# Fitting a nanobody to a bacterial thiamine-phosphate synthase

A protein surface that mixes hydrocarbon, charged groups and exposed backbone poses a chemical problem: a binder must cover the oily parts while replacing the hydrogen bonds that the polar parts make with water. The target here, a bacterial secondary thiamine-phosphate synthase enzyme, offered such a surface across its strands, a helix and neighbouring loops.

Target sequence: MKILAVETRDKDQVIDITDTIEQHLRNVQQENGLCTIFVPHTTCAVAAMDLDPGTDLDFLDALRRLLPPIRYRHPHDPAHAPDHILATLIGPSLVVPYARSRLLLGTWQRVVLVELDGPRRRTLHLTCSS

Starting nanobody: EVQLLESGGGLVQAGDSLRLSCAASGRTFNVNYMGWFRQAPGKEREFVAAISWALGSTYYADSVKGRFTISRDNAKNTVYLQMNSLKPEDTAIYYCAAGQLIDEENLNLEGLVLYWGQGTQVTVSS

The two are predicted to dock like this:
């Protein structure tokens, strides 16, 4: 298991990490297996999504319109309750099979980290197993 | 694609200073860390220093702490390595490196580097 860091740049951000994971897979002795990605955070998420130009911005815009503008009851920071809810809805983990040191993604799929309360230093757990 | 262009290498005497520059161009929005590795003749390439784009966090190899300072100019997509109190042991080709993720427990991990520069020679004579 690798514990990696990334610093995000914006309040909301989509970071395409596909190439970094595939670069790492070339250094893993097992050429085939499962790649597990986990973010131990409540306001950051991982997903496989389409990233045609502009799609990341549309995704973030759509996310921010999903939740009603109500008063949230979170006692520490109610203004950030939507950030936590959206990260939960997307999910903190992703499992992608790989073969020949490449992720077995569909043509339009990219592996992304979704930041919902940045800029921040974020931790990412990466495990490649057969 | 990101291209990295180093400059500032040269021949200096022990005790002198040099400043390296590395400019990034292309699709730089994917770059979260920039830094430097170096390779001396007959040795493996080793980590020197890195800086994060967003928060400005800095990382140094133990062998250069206190002598080298990494800095950035985000408007120019450029990082600088100020090398003071140079020693003959600092003689190497210095490679600019860029990537998205960093392993803070193993800074020598080259497998996370997405983009490399062509290298610039630094020679420190005694």
């Amino acid at each position: 298991m690798k514990i990696l860091a990334v610093e995000t740049r914006d309040k909301d951000q989509v970071i395409d990490i596909t190439d970094t994971i595939e670069q790492h897979l070339r250094n893993v002795q097992q050429e085939n297996g499962l790649c597990t990605i986990f973010v131990p955070h409540t306001t950051c998420a991982v997903a496989a999504m389409d990233l045609d130009p502009g799609t990341d911005l549309d995704f973030l815009d759509a996310l921010r319109r999903l939740l009603p503008p109500i008063r949230y009851r979170h006692p520490h920071d109610p203004a950030h309750a939507p950030d936590h809810i959206l990260a939960t809805l997307i999910g903190p983990s992703l499992v992608v099979p790989y073969a020949r040191s490449r992720l077995l993604l569909g043509t339009w799929q990219r592996v992304v980290l979704v930041e919902l309360d940045g800029p921040r230093r974020r931790t990412l757990h990466l495990t490649c197993s057969s | 694609e990101v291209q990295l262009l180093e400059s500032g290498g040269g021949l200096v005497q022990a005790g002198d200073s040099l400043r390296l520059s590395c400019a990034a161009s292309g699709r730089t929005f994917n770059v979260n860390y920039m830094g430097w590795f170096r390779q001396a003749p007959g040795k493996e390439r080793e980590f020197v220093a890195a800086i994060s784009w967003a928060l400005g966090s800095t990382y140094y190899a133990d062998s250069v702490k206190g002598r080298f300072t990494i800095s950035r100019d985000n408007a120019k997509n450029t990082v600088y390595l100020q090398m003071n109190s140079l020693k003959p042991e600092d003689t190497a080709i210095y490679y600019c490196a860029a990537g998205q993720l960093i392993d803070e427990e193993n800074l020598n991990l080259e497998g996370l580097v997405l983009y490399w520069g062509q290298g610039t020679q630094v020679t420190v004579s005694s």

All structures and binding outcomes were predicted by computation, and none came from an experiment. Residues are numbered sequentially along each chain, without an antibody numbering scheme, and belong to the binder unless marked as the target's.

In the starting model, the binder's first two complementarity-determining loops, CDR1 and CDR2, gathered around target Glu7 and Arg9. CDR3 lay against the target's first strand and the helix bearing target Thr20. Each trial was built from and compared with the best design so far, called the reference.

## The flanks of the site

Trial 1 put glutamine in place of Glu104 and arginine in place of Val113, and predicted binding was greatly reduced. Glu104 had rested on target Ala5 and formed a salt bridge with target Arg121, whereas neutral glutamine hardly reached either. Arg113 paired with target Asp56, outside the original site, and the binder shifted, rearranging its CDR1 and CDR2 contacts. Either the lost charge pair or the new one could have been responsible.

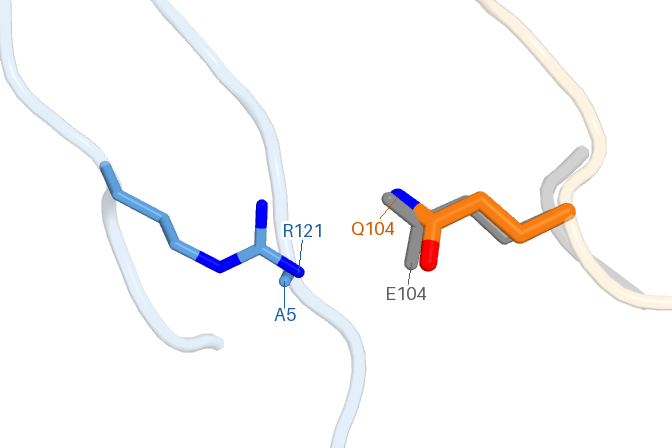
Glutamine (orange) in place of Glu104 (gray) near target Ala5 and Arg121 (blue), with the old binder laid onto the new pose. The close-ups each come from a single predicted structure, whose polar contacts are dashed; the description keeps to bonds found in a majority of the models.

Trial 2, with phenylalanine in place of Asn32 and tyrosine in place of Leu112, came out ahead in the prediction. Asn32 had only grazed the target, but the phenyl ring lay against target Val6, Thr8, Arg9, Gln13 and Ile15. Tyr112 kept leucine's contact with target Leu4, reached target Lys2 and hydrogen-bonded to target His24. New hydrogen bonds also formed from Thr28, Tyr33 and Val113. Fuller coverage of the surface probably helped, although this trial could not apportion the credit. Both edits entered the reference.

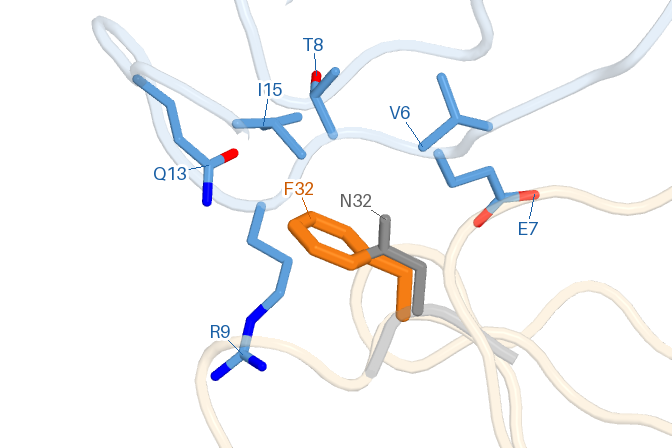
Phenylalanine in place of Asn32, with target Val6, Thr8, Arg9, Gln13 and Ile15.

Trial 3 combined glycine in place of Thr28, methionine in place of Ala54 and phenylalanine in place of Leu114. The predicted effect was strongly negative, and the binder could not be placed reliably. In the reference, the Thr28 backbone had bonded to target Arg9, Ala54 had sat against target Glu7 and Arg9, and Leu114 had covered target Asp19, Thr20 and Gln23. The larger side chains may have crowded these sites, but no dependable structure showed it.

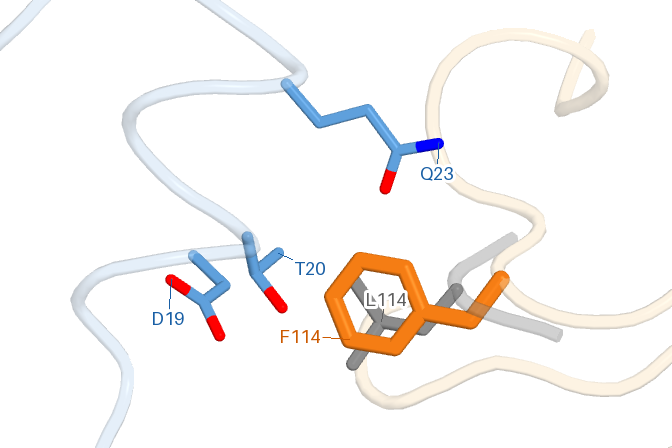
Phenylalanine in place of Leu114, with target Asp19, Thr20 and Gln23.

Trial 4 introduced leucine in place of Thr28, serine in place of Ala54 and glycine in place of Asp103, and predicted binding was reduced. Serine added hydrogen bonds to the backbone of target Glu7 and Thr8. However, position 28 lost its bond to target Arg9, Trp53 lost its packing there, and glycine gave up aspartate's salt bridge with target Lys2. The losses apparently outweighed the gains, though no single edit could be blamed.

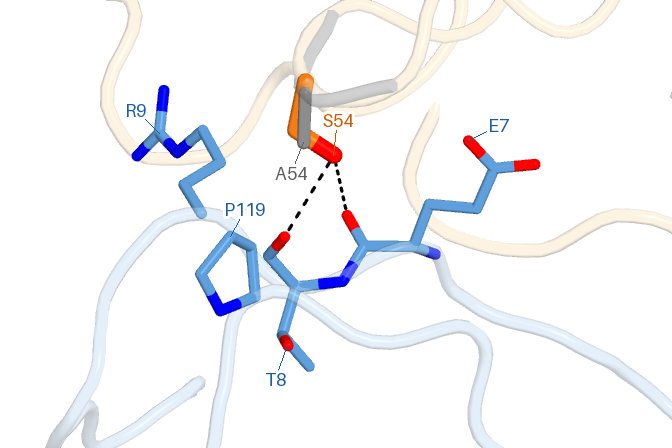
Serine in place of Ala54, with target Glu7, Thr8, Arg9 and Pro119.

## CDR3 along the target helix

Trial 5 placed asparagine in place of Tyr112 and left predicted binding essentially unchanged. The short amide gave up the ring's packing and only brushed target His24, which bonded to the Gly111 backbone instead. Asp103 also lost its salt bridge with target Lys2, while Leu101 reached target Ile17. Neither the ring nor that bridge therefore seemed essential. The reference kept tyrosine.

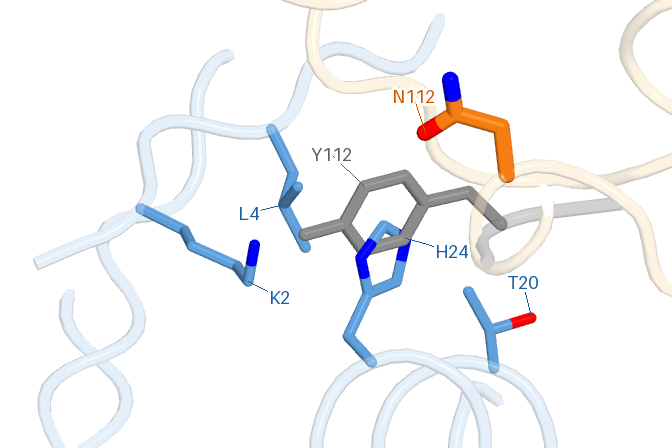
Asparagine in place of Tyr112, with target Lys2, Leu4, Thr20 and His24.

Trial 6, tyrosine in place of Gln100, fell far behind in the prediction. Glutamine had hydrogen-bonded to target Thr20 and to the backbone of target Asp16, and the variant had no trustworthy bound arrangement. A flexible side chain ending in an amide can donate and accept hydrogen bonds in a geometry that a rigid phenol probably could not copy.

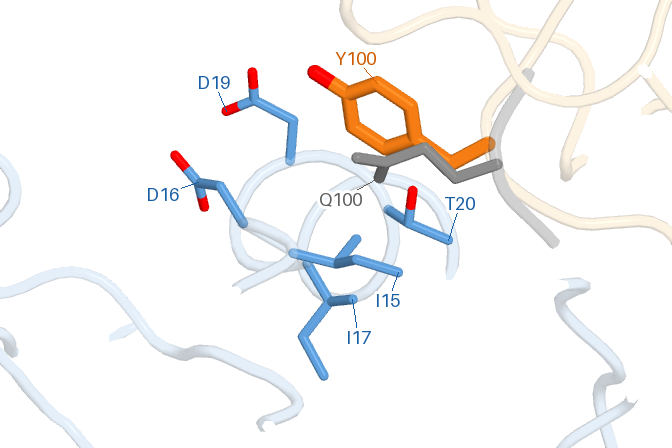
Tyrosine in place of Gln100, with target Ile15, Asp16, Ile17 and Thr20.

In trial 7, glycine in place of Gln100 sharply reduced predicted binding. Removing the side chain removed the means of making those same bonds, and again no convincing complex emerged. Since glycine adds no bulk, crowding alone could not explain both results, which pointed to a need for the amide itself.

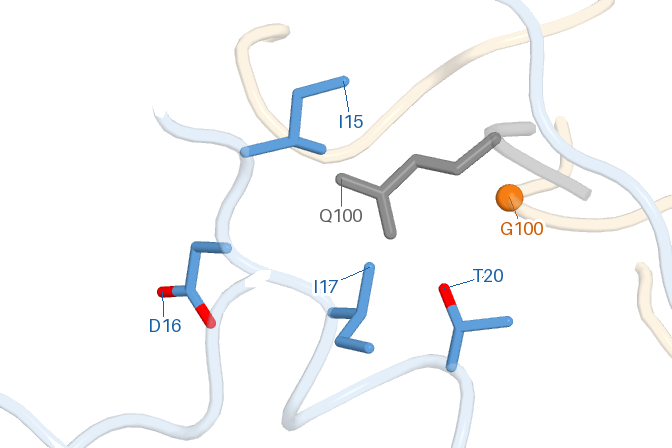
Glycine in place of Gln100, with target Ile15, Asp16, Ile17 and Thr20.

Trial 8 paired serine in place of Phe29 with leucine in place of Tyr112, and came out about level in the prediction. Position 29 remained on the fringe of target Arg9. Leucine retained only the contact with target Leu4, and the bonds that Thr28, Tyr33 and Val113 had gained in trial 2 disappeared. Together with trial 5, this suggested that the earlier gain had not depended on Tyr112. Neither edit was carried forward.

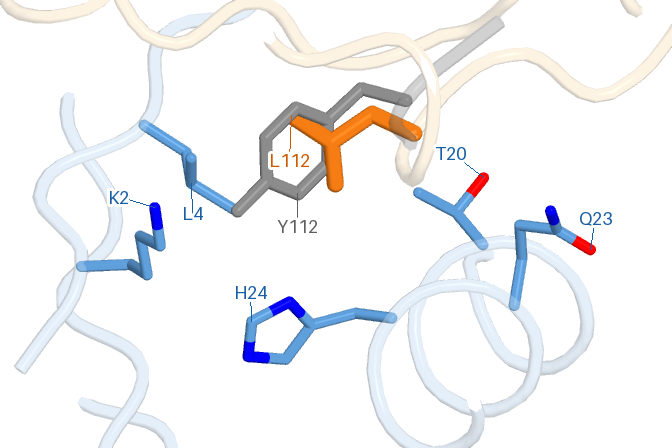
Leucine in place of Tyr112, with target Lys2, Leu4, Gln23 and His24.

## The first target strand and its adjoining loop

Trial 9 tested asparagine in place of Ala54, and the predicted effect was negative. Asparagine stayed against target Arg9 and bonded to the backbone of target Thr8, but lost alanine's packing on target Glu7. Target Arg9 exchanged its bond to the Thr28 backbone for one to that of Phe29, and Tyr112 left target Lys2. The new hydrogen bond may not have repaid the cost of stripping water from a larger amide and fitting it in.

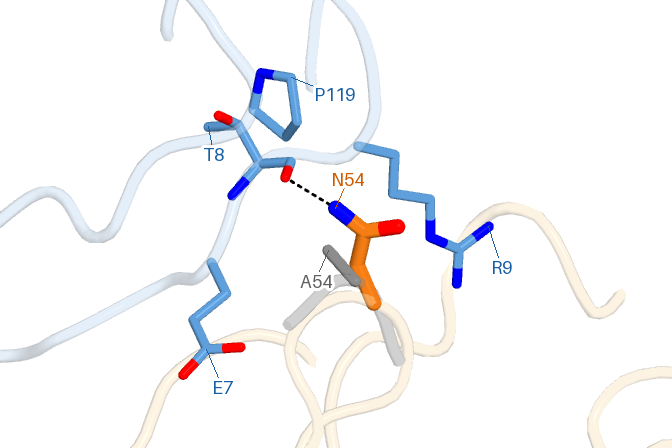
Asparagine in place of Ala54, with target Glu7, Thr8, Arg9 and Pro119.

Trial 10 brought arginine in place of Leu101, arginine in place of Gly111 and leucine in place of Tyr112. Predicted binding dropped steeply, leaving the binder's position unresolved. Leu101 had nestled among target Leu4, Val6 and Thr20, while Gly111 had skimmed the target helix. Because Leu112 had been tolerated in trial 8, suspicion fell on the arginines, one of which brought a charge to a largely nonpolar patch.

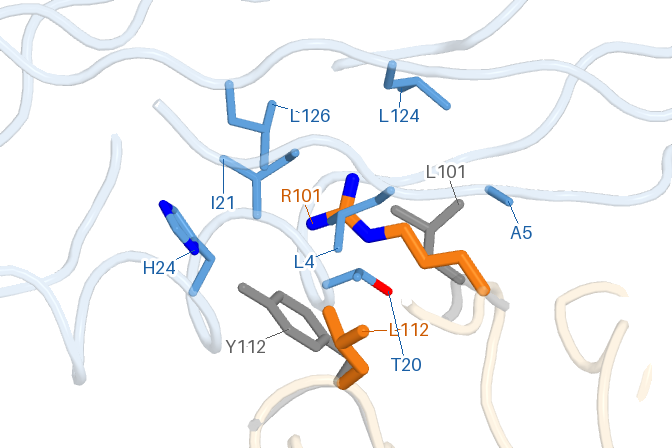
Arginine in place of Leu101 and leucine in place of Tyr112, laid onto the earlier design's pose near target Leu4, Thr20, His24 and Leu124.

Trial 11, with asparagine in place of Phe32 and phenylalanine in place of Leu101, came out far behind in the prediction. Asn32 touched target Val6 and bonded to target Arg9 but lacked the ring's broad coverage. Phe101 kept leucine's partners and added target Ala5, Ile17 and Leu124, while Leu114 lost touch with target Thr20. More contact need not mean a better fit: the cause could have been strain around Phe101, the loss of Phe32, or both.

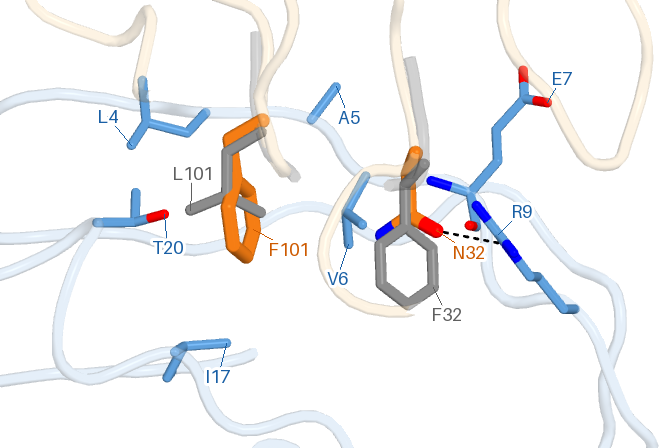
Phenylalanine in place of Leu101 and asparagine in place of Phe32, with target Leu4, Val6, Arg9, Ile17 and Thr20.

## CDR2 and the target loops

In trial 12, phenylalanine in place of Leu55 improved predicted binding. Leucine had lain against target Glu7 and bonded to it through the backbone. Phenylalanine preserved both interactions and extended to target Pro119 and Arg120, although Tyr112 slipped off target Lys2. Proline rings and arginine side chains both offer good surfaces to an aromatic ring, which plausibly explained the gain. Phe55 joined Phe32 and Tyr112 in the reference.

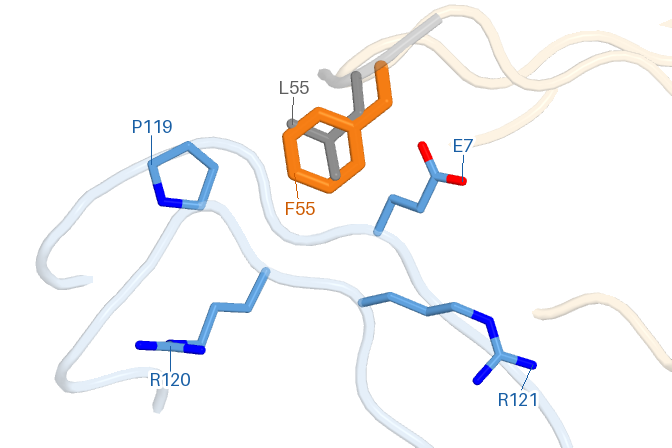
Phenylalanine in place of Leu55, with target Glu7, Pro119, Arg120 and Arg121.

Trial 13 combined serine in place of Phe29, serine in place of Ala54 and leucine in place of Gly99, and the predicted effect was positive. Position 29, formerly peripheral, made a backbone hydrogen bond to target Gln13. Ser54 kept alanine's contact with target Arg9 and bonded to the backbone of target Glu7 and Thr8. Leu99, like glycine, made no lasting target contact, but Gln100 gained packing on target Ile15 and Leu101 on target Leu124, perhaps through a reshaping of CDR3. Against this, Phe55 lost its backbone bond and Ile102 its packing on target Ala5. Each serine had appeared earlier in a trial without a gain, so the credit belonged to the combination. All three edits passed into the reference.

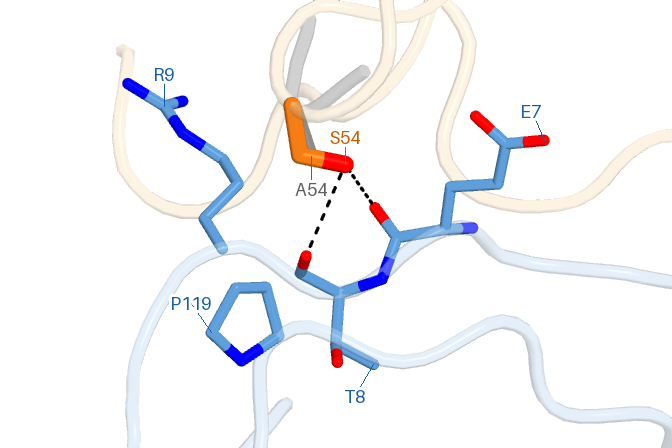
Serine in place of Ala54, beside target Glu7, Thr8, Arg9 and Pro119.

## Between strand and helix

Trial 14 used glutamate in place of Phe55, tryptophan in place of Leu101 and serine in place of Tyr112. Predicted binding was much reduced, and no reliable complex was obtained. Glutamate would have replaced the ring's packing with a like charge near target Glu7. Tryptophan may have been too large for leucine's seat among target Leu4, Val6, Thr20 and Leu124. The loss of tyrosine's contacts seemed a less likely cause, given trials 5 and 8.

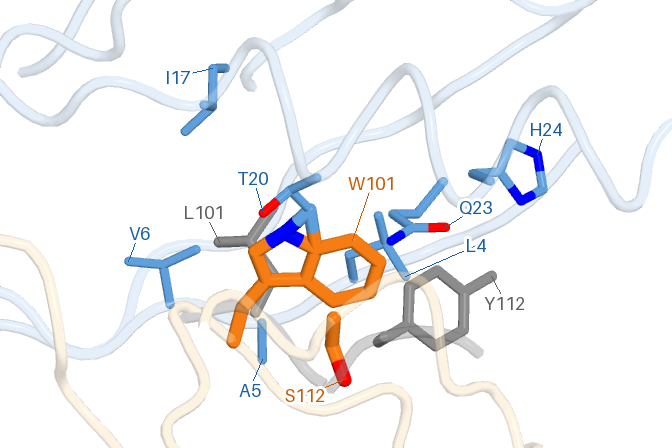
Tryptophan in place of Leu101 and serine in place of Tyr112, with target Leu4, Val6, Thr20 and His24.

Trial 15 made one edit, arginine in place of Leu101, with a strongly negative predicted effect. The binder no longer had a well-defined position on the target. Arginine's long, charged side chain was presumably ill suited to the hydrocarbon of target Leu4, Val6 and Leu124 that leucine had covered. This edit alone might thus have accounted for trial 10.

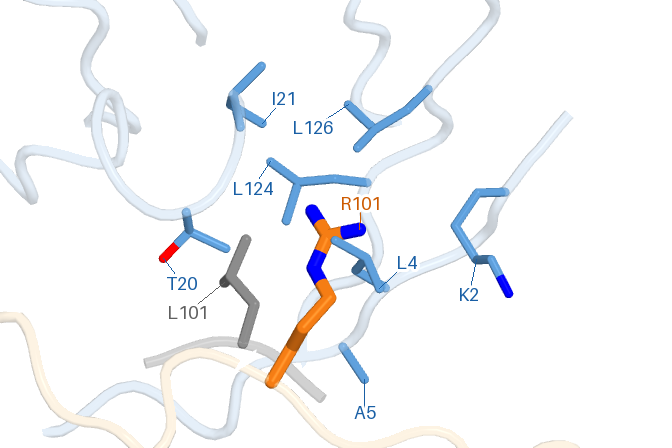
Arginine in place of Leu101, laid onto the earlier design's pose near target Leu4, Thr20, Ile21 and Leu124.

Trial 16 put alanine in place of Phe55, tryptophan in place of Gln100 and asparagine in place of Gly111, and trailed far behind in the prediction. With no credible bound structure, only the old contacts offered clues. Alanine was probably too short to reach target Pro119 and Arg120, and tryptophan lacked the amide that had bonded to target Asp16 and Thr20. Gly111 had scarcely met the target. The result agreed with trials 6 and 7 without isolating a cause.

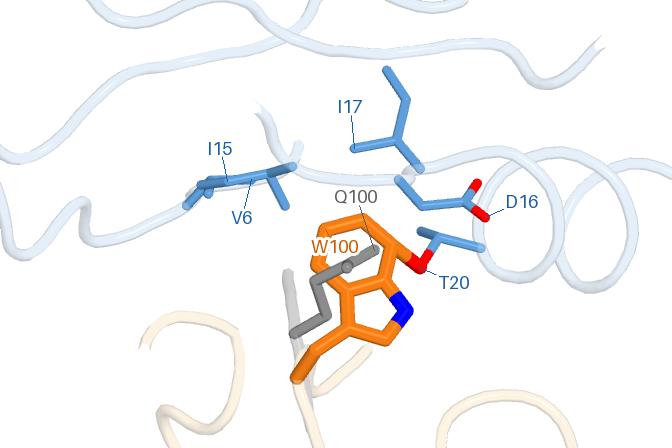
Tryptophan in place of Gln100, with target Val6, Ile15, Asp16, Ile17 and Thr20.

## The interface as a whole

The best design was that of trial 13, whose predicted binding was greatly improved over the start. It carried Ser29, Phe32, Ser54, Phe55, Leu99 and Tyr112.

Final nanobody: EVQLLESGGGLVQAGDSLRLSCAASGRTSNVFYMGWFRQAPGKEREFVAAISWSFGSTYYADSVKGRFTISRDNAKNTVYLQMNSLKPEDTAIYYCAALQLIDEENLNLEGYVLYWGQGTQVTVSS

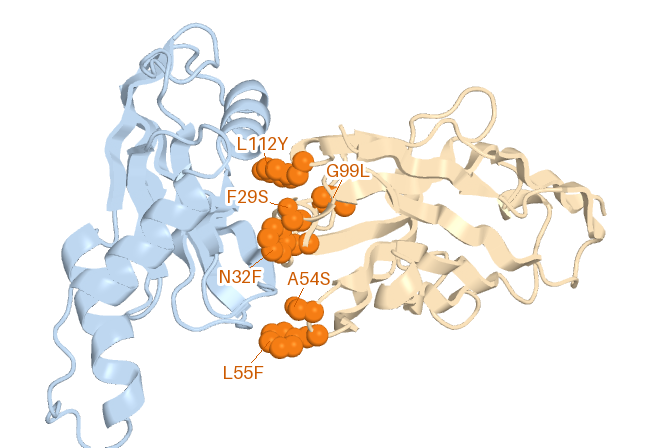
The final complex, with the target pale blue, the binder pale orange and the side chains that differ from the start as orange spheres.

The predictions favored a CDR3 with glutamine at position 100, bonding to target Asp16 and Thr20, and leucine at 101, covering the nonpolar patch between strand and helix. They also favored aromatic rings at 55, against target Pro119 and Arg120, and probably at 32, across target Val6, Arg9 and Ile15. Position 54 appeared to suit a small residue, alanine or serine. The hydrogen bonds from Ser52 and Ser57 to target Glu7 and the salt bridge from Glu104 to target Arg121 remained in the final model, though none was tested alone. Position 112 tolerated tyrosine, leucine or asparagine.

The predictions argued against exchanging Gln100 for glycine or an aromatic residue, against arginine at 101 and against asparagine at 54. Large rings at 101 also looked unfavorable, although they were tried only alongside other edits.